The starting design was a 69-residue minibinder with an aspartate-rich N-terminal tail, two helices and an arginine-rich C-terminus. It had no reliable docked position on its target, the 4-hydroxy-4-methyl-2-oxoglutarate aldolase of Zooshikella ganghwensis. Every structure and outcome here was computed, with no binding measurement behind it.

Target sequence: MLFSTPDLCDQYDTLLQVIPPALKHFGGQTAFFGEIVTAKCFEDNSTVKSTLAEPGTGRVLVVDGGGSMRCALLGDQIATCAVENRWAGIIIYGCVRDVTILSTLPIGIMALAAHPRKSIRRGEGQKQLNINFAGASIQPGNYVYADENGAVVSAEKLPLTEKTSLAEKAPLDSR

Starting binder: DDDDDDDDDDSIRRLLIRLRILIRQFIAASRNGGGSPATRRKYRRAIRALARKLRNRLRRRRRRRRRRQ

In silico complex, binder last:
């Protein structure tokens, strides 16, 4: 395991925002991280679908769905597309469905709750906006780190490897 | 209902690929002895759910092909 969010909070305290603990894990991976891509939509999953159809290596889609508890923004089809496009994770301020299938996918998925009803597709929603996700201020290009304890956001990628020991090669050349 | 025939064929193709992958994962988990009964039940339920979705899509495609004229 490359990280734990409690350890990150201990190490990087003032550099992190904690997403308030309202999210549950629905994916097959409960630890994941990546560069944030944002989307904002309300009961319309068109932007979620189109964004996850893009190459997603090293990236996490963070969706401000307004916290709607009336329909799901993500189901098994779109989540499978995200796996095919190598997304590290999906975090939704809103609902998901097909949770039995989601739990078998090699991807992180966090959301408020399950809801059996699908959202509509009217082509509405916006990408790559600065969003306020449950009180956390998130910009595209921020990084999110998630595990069983929750999710934290940093402005820049955190060093997860401890290979800083190469500092003993101090540049003593040039004298 | 969606009248896009490419949606039906693409949906069926994706379901077949996912089902094949999931069955391979289930077999691997069962063979390695690391599959708890709960893990095996999770995969079995997911396989059955995908198979049902596939059957429903095949039935829908057959109905749409009959109604094309």
């Amino acid at each position: 395991m490359l990280f734990s969010t409690p350890d990150l909070c201990d190490q990087y305290d003032t550099l992190l925002q904690v997403i308030p603990p309202a999210l549950k894990h629905f994916g097959g991976q409960t630890a994941f991280f990546g560069e944030i891509v944002t989307a904002k939509c309300f009961e319309d999953n068109s932007t979620v679908k189109s964004t996850l159809a893009e190459p997603g290596t090293g990236r996490v889609l963070v969706v401000d769905g307004g916290g709607s508890m009336r329909c799901a923004l993500l189901g098994d089809q779109i989540a499978t597309c995200a796996v095919e496009n190598r997304w590290a994770g999906i975090i939704i301020y809103g609902c998901v469905r097909d949770v039995t299938i989601l739990s078998t996918l090699p991807i992180g998925i966090m959301a408020l709750a399950a809801h059996p009803r699908k959202s509509i597709r009217r082509g509405e929603g916006q990408k790559q906006l600065n969003i306020n996700f449950a009180g956390a201020s998130i910009q595209p290009g921020n990084y999110v780190y998630a595990d069983e304890n929750g999710a934290v956001v940093s402005a820049e990628k955190l060093p997860l490897t401890e290979k800083t020991s190469l500092a003993e090669k101090a540049p003593l050349d040039s004298r | 209902d969606d009248d896009d025939d490419d949606d039906d064929d693409d949906s069926i193709r994706r379901l077949l690929i996912r089902l094949r992958i999931l069955i391979r994962q289930f077999i691997a988990a069962s063979r390695n002895g690391g599959g708890s009964p709960a893990t095996r039940r999770k995969y079995r339920r997911a396989i059955r759910a995908l198979a049902r979705k596939l059957r429903n899509r095949l039935r829908r495609r057959r109905r749409r092909r009959r109604r094309r004229q």

The first mutant changed R to W at position 18 in helix 1, plus K to L at 42 and K to F at 53 in helix 2. Without a settled pose, the old residues had no identifiable partners. It was predicted to bind worse. Trading positive charges for hydrophobic groups left it just as unplaced, so contacts could not explain the decline.

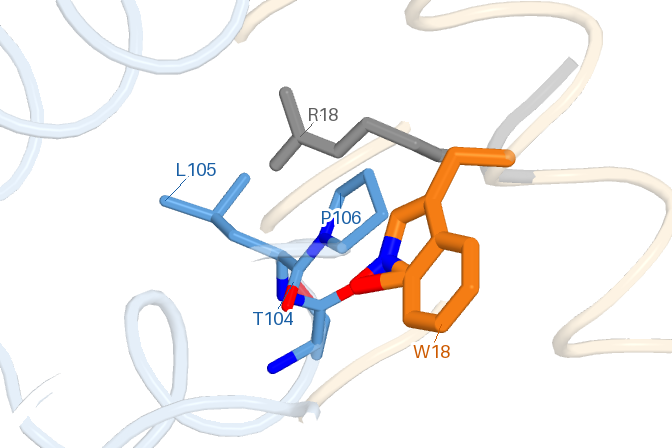
R to W at position 18 near target T104, L105 and P106, with the old binder laid onto the new pose (old side chain gray, new orange, target blue). Here and below, any dashes link polar atoms that lie close in one sampled model; the text follows the consensus of the predictions, so the two can differ.

Next came R to N at position 14, R to L at 18 and R to Y at 45, again replacing residues without known contacts. These were predicted to be harmless, but no help. There was still no dependable pose, and the starting design remained the incumbent, the best so far.

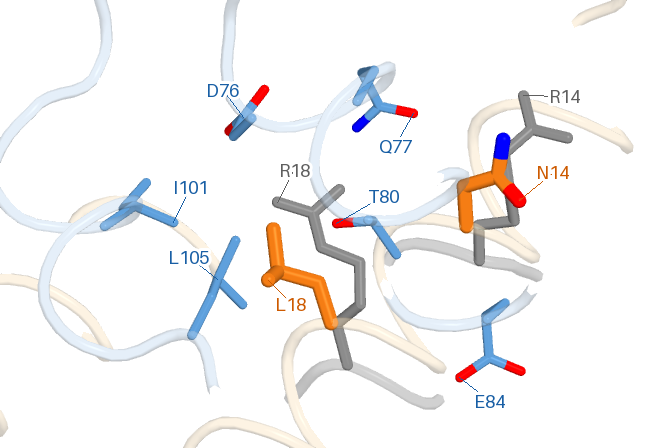
R to L at position 18 and R to N at 14, with target D76, Q77, T80 and E84.

A single substitution followed, L to Y at position 15, where the helix 1 leucine likewise had no assignable partner. This mutant was predicted to bind better and became the incumbent. A pose emerged in which Y15 packed against target Q77 and hydrogen-bonded to it. Tyrosine offers both a flat ring and a hydroxyl, which probably suited this polar surface better than a purely greasy side chain.

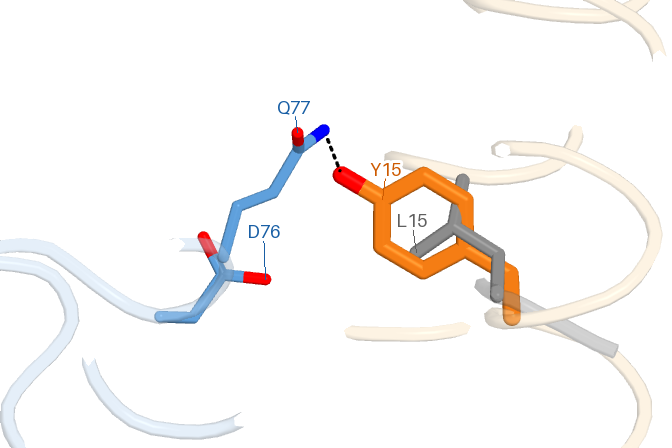
L to Y at position 15, with target D76 and Q77.

The next mutant combined R to E at position 18, K to E at 42 and K to P at 53. Binder R18 had rested on target T80, and K42 had grazed target T100, S103 and T104. Binder K53 had lain against target D76 and I101, forming salt bridges with D76 and D98. The predicted effect was strongly negative. The pose was no longer credible. Proline removed the charge pairing and may have disrupted helix 2, while added negative charge could have been repelled by the acidic patch, but these effects could not be separated.

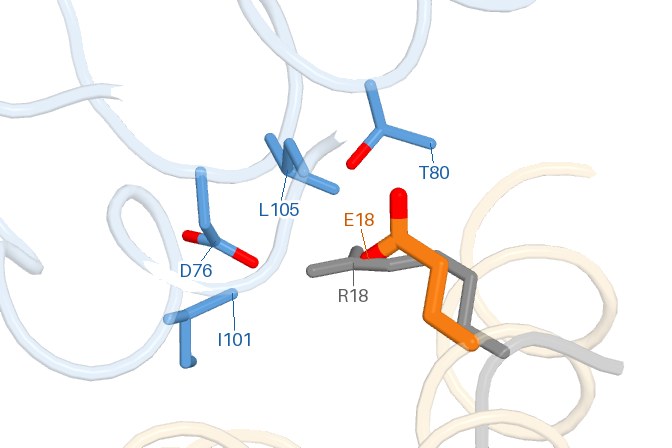
R to E at position 18 near target D76, T80 and I101, with the mutant laid onto the incumbent's pose.

Another mutant carried D to S at position 1, R to M at 18 and L to V at 22. The tail's D1 had no lasting partner, while R18 sat on target T80 and L22 on target T104. Together they were predicted to be helpful, and all were kept. Binder S1 made a backbone hydrogen bond to target R97, M18 spread across target D76, Q77 and T80, and V22 stayed on T104. Binder I17 also reached target E84, and I21 and Q25 met target P106. Flexible, uncharged methionine may have let helix 1 settle more closely, though no substitution could take sole credit.

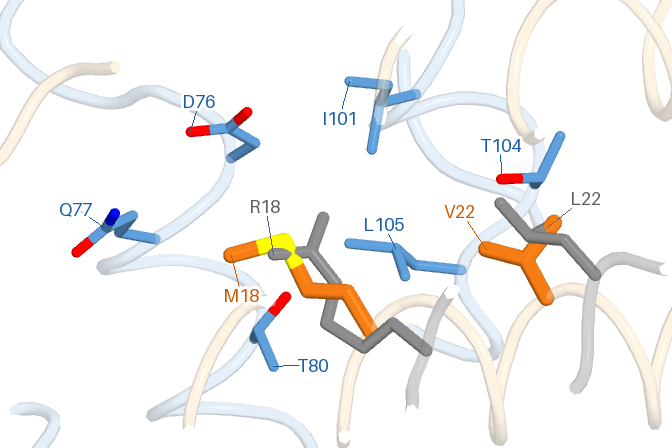
R to M at position 18 and L to V at 22, with target D76, Q77, T80 and T104.

Then came A to S at position 49, where the helix 2 alanine touched target I101. Predicted binding hardly moved, and the incumbent stayed. Serine kept that contact, although binder D4 lost its salt bridge to target K118 and A46 left target T100. A hydroxyl presumably had little to offer an isoleucine.

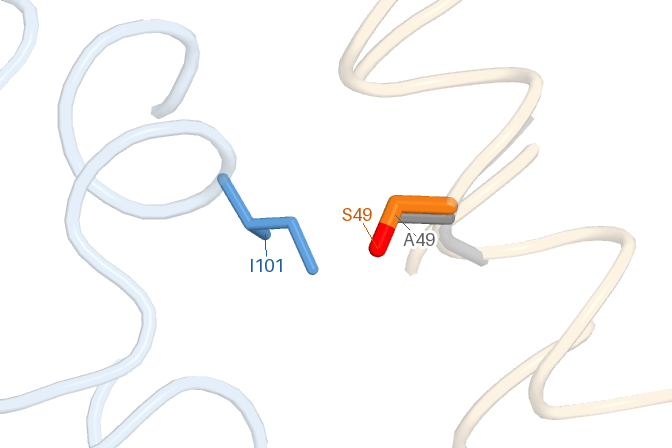
A to S at position 49, with target I101.

The following mutant had S to P at position 1, D to E at 4 and Y to L at 15. Binder S1 had made its backbone bond to target R97, D4 had paired with target K118, and Y15 had held target Q77. It was predicted to bind worse. None of the replacements kept a steady contact, and binder D2 and K53 came off target I78 and I101, respectively. Undoing the earlier tyrosine gain was a likely cause, though the tail substitutions may have contributed.

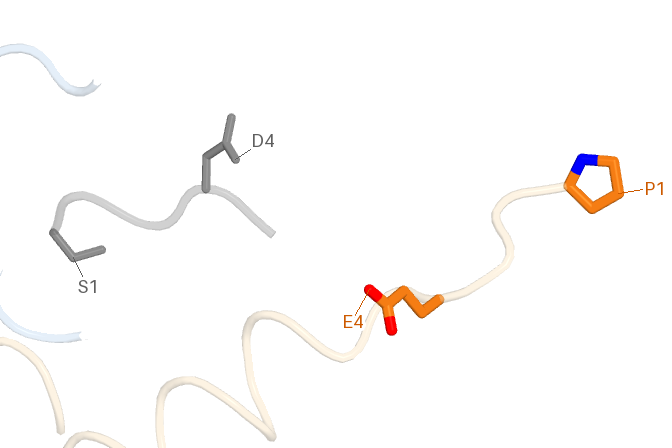
S to P at position 1 and D to E at 4, with the old binder laid onto the new pose and no target residue near enough to draw.

D to N at position 4, R to G at 14 and K to F at 53 were tried together. Binder D4 had paired with target K118, R14 had brushed target Q77 and T80, and K53 had bridged target D76 and D98 while leaning on I101. This set was predicted to be very harmful. The binder shifted, with I17 meeting target T80, Y15 losing target Q77 and D2 losing target I78. N4 and G14 found no stable partners, and F53 retained only I101. Phenylalanine could supply lysine's hydrophobic contact but not its charge, and glycine may also have loosened helix 1.

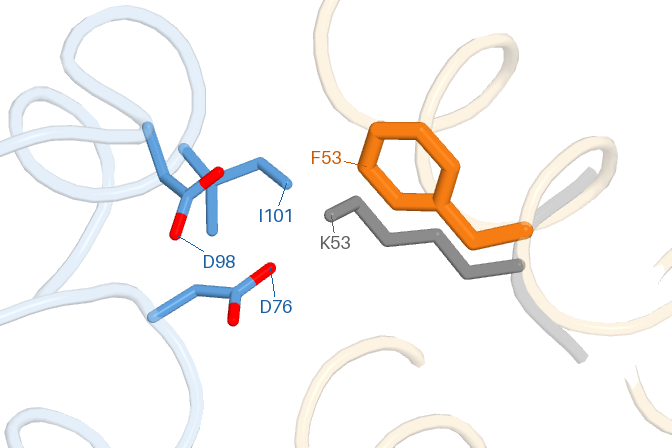
K to F at position 53, with target D76, D98 and I101.

The next set was I to V at position 17, Q to R at 25 and Y to L at 43. The old residues had packed against target E84, P106 and T104, respectively. The mutant was predicted to bind much worse. Binder V17 now touched target T80, R25 lay on target T104 and hydrogen-bonded to its backbone, and L43 remained on T104. Meanwhile binder K42 and A46 lost T104. Rearranged packing around that threonine may have cost more than the new hydrogen bond supplied.

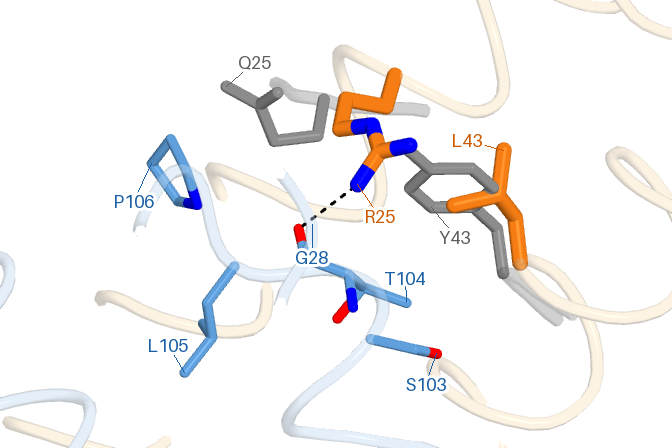
Q to R at position 25 and Y to L at 43, with target S103, T104 and P106.

Another combination was D to Y at position 3, S to Q at 11 and V to N at 22. Binder D3 had formed salt bridges with target K49 and R121 and touched Q77. Binder S11 had barely reached target Q77, and V22 had rested on target T104. The predicted effect was positive, making this the incumbent.

Binder Y3 lay along target L74, G75, Q77 and I78, hydrogen-bonding to the backbone of L74 and G75. Q11 packed on target Q77 with a backbone hydrogen bond, and N22 added a hydrogen bond to target T104. Binder R13 paired with target E84 and Y15 moved its hydrogen bond from target Q77 to D76, while D2 and Q25 lost target I78 and P106. Amides plausibly suited these polar partners, but their share of the gain was not isolated.

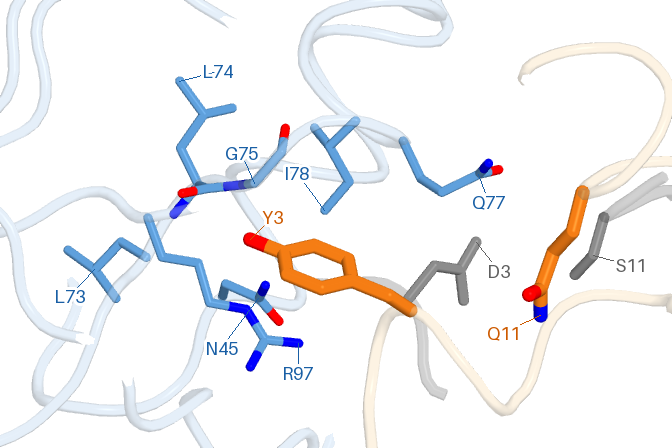
D to Y at position 3 and S to Q at 11, with target L74, G75, Q77 and I78.

D to E at position 2 lengthened a tail residue that had a backbone hydrogen bond to target R121. The predicted effect was neutral, and the substitution was not kept. E2 had no persistent contact, and binder Y3 lost target G75 and I78. Apparently these particular tail contacts were dispensable.

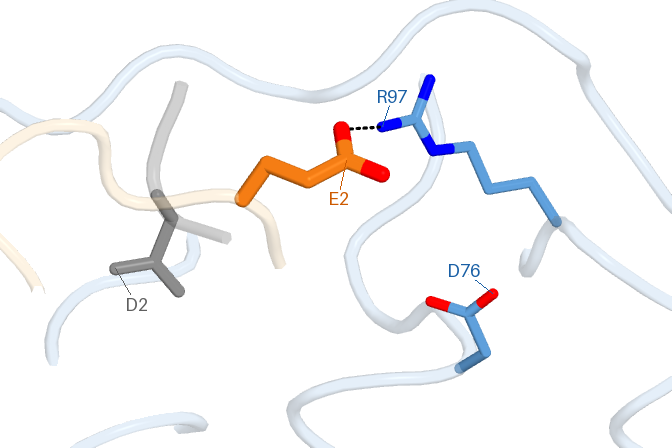
D to E at position 2 near target D76 and R97, with the old binder laid onto the new pose.

The next mutant made Y to D at position 3, I to V at 17 and A to L at 49. Binder Y3 had covered target L74, G75, Q77 and I78, I17 had touched target T80 and E84, and A49 had only skimmed target I101. It was predicted to bind better and took over as the incumbent.

Binder D3 regained its salt bridges to target K49 and R121, while D2 settled on target L74 and bonded to the backbone of G75 and Q77, occupying the area the tyrosine had left. V17 kept target T80, although binder R14 lost a salt bridge to target E84. Binder L49 packed on target T100 and I101, plausibly filling space that alanine and serine could not. Since V17 had also appeared in a much poorer mutant, it was unlikely to explain either result alone.

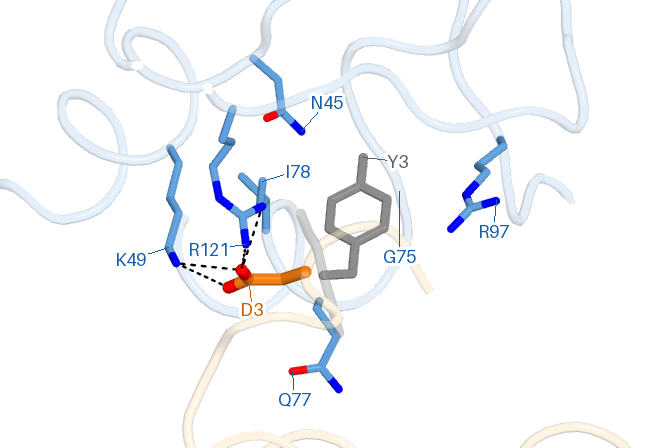
Y to D at position 3, with target K49, G75, Q77 and R121.

R to A at position 62 replaced a helix 2 residue with no regular target contact. It was predicted to be harmless, and the incumbent stood. Alanine made no contact either, consistent with a position outside the interface.

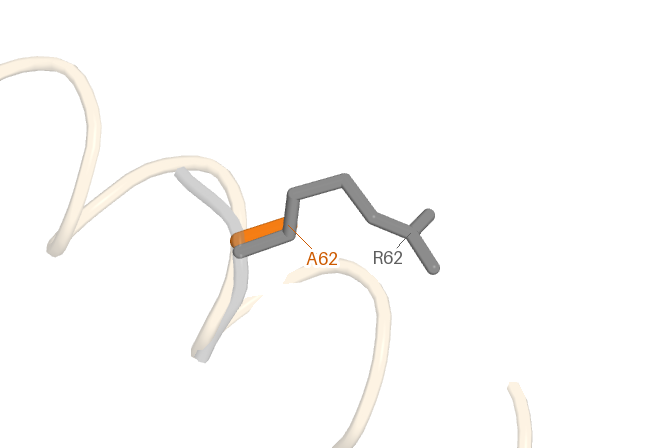
R to A at position 62, with no target residue near enough to draw.

Then D to G at position 5 was combined with L to I at 50 and R to Q at 67. Binder D5 had paired with target R121, L50 had touched target I101, and R67 had no steady partner. Predicted binding was about the same, so none was kept. I50 preserved the packing, while G5 and Q67 stayed unengaged and binder D4 lost target K118. With aspartates so plentiful in the tail, individual salt bridges may have been redundant.

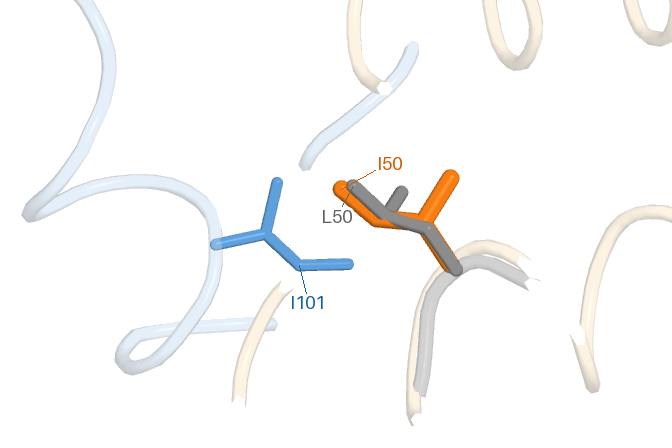
L to I at position 50, with target I101.

Y to W at position 43 enlarged a helix 2 ring that packed on target T104. This was predicted to be harmful. Tryptophan still touched T104, so the contacts offered no clear explanation, though its bulk may have fitted less well.

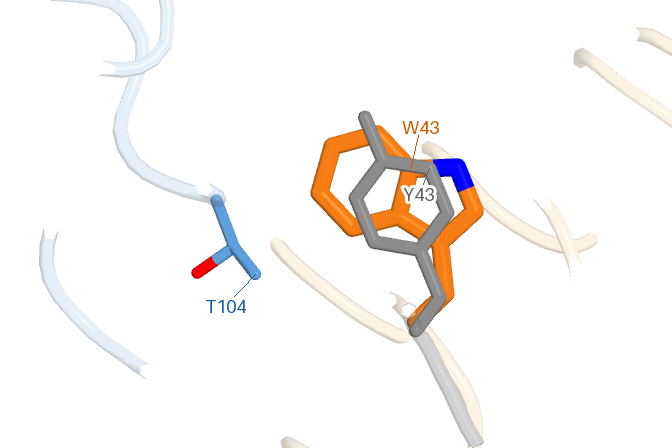
Y to W at position 43, with target T104.

The overall best was therefore the mutant that restored D3 and introduced V17 and L49. It also carried S1, Q11, Y15, M18 and N22 from earlier incumbents. It had a confidently modelled interface and was predicted to bind far better than the start.

Final binder: SDDDDDDDDDQIRRYLVMLRINIRQFIAASRNGGGSPATRRKYRRAIRLLARKLRNRLRRRRRRRRRRQ

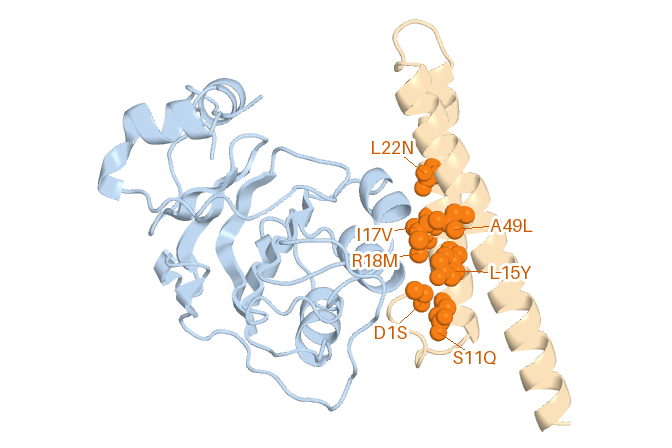
The whole final complex, with the target pale blue, the binder pale orange and side chains that differ from the start as orange spheres.

The predictions favored a binder whose first helix covered the target's D76, Q77 and T80 with side chains able to pack against a polar surface. Tyrosine at binder position 15 had the clearest support, being the only gain from a lone substitution. Q11, R14, V17 and M18 accompanied it, with R13 pairing with target E84 and I21 resting on target P106.

Around target T100, I101 and T104, the favored design placed aliphatic residues at binder positions 49 and 50, a hydrogen-bonding asparagine at 22 and tyrosine at 43. Binder K53 suited the boundary between the two patches, laying its carbon chain on target I101 and its charge by target D76 and D98. An acidic tail complemented target K49, K118 and R121, although several of its contacts could be lost without predicted cost.

The predictions argued against leucine at binder position 15 and tryptophan at 43. With less certainty, because the substitutions came in groups, they also disfavored replacing K53 or Y43 with other residues, adding negative charge at 18 and 42, and putting proline or glycine into the contacting helices.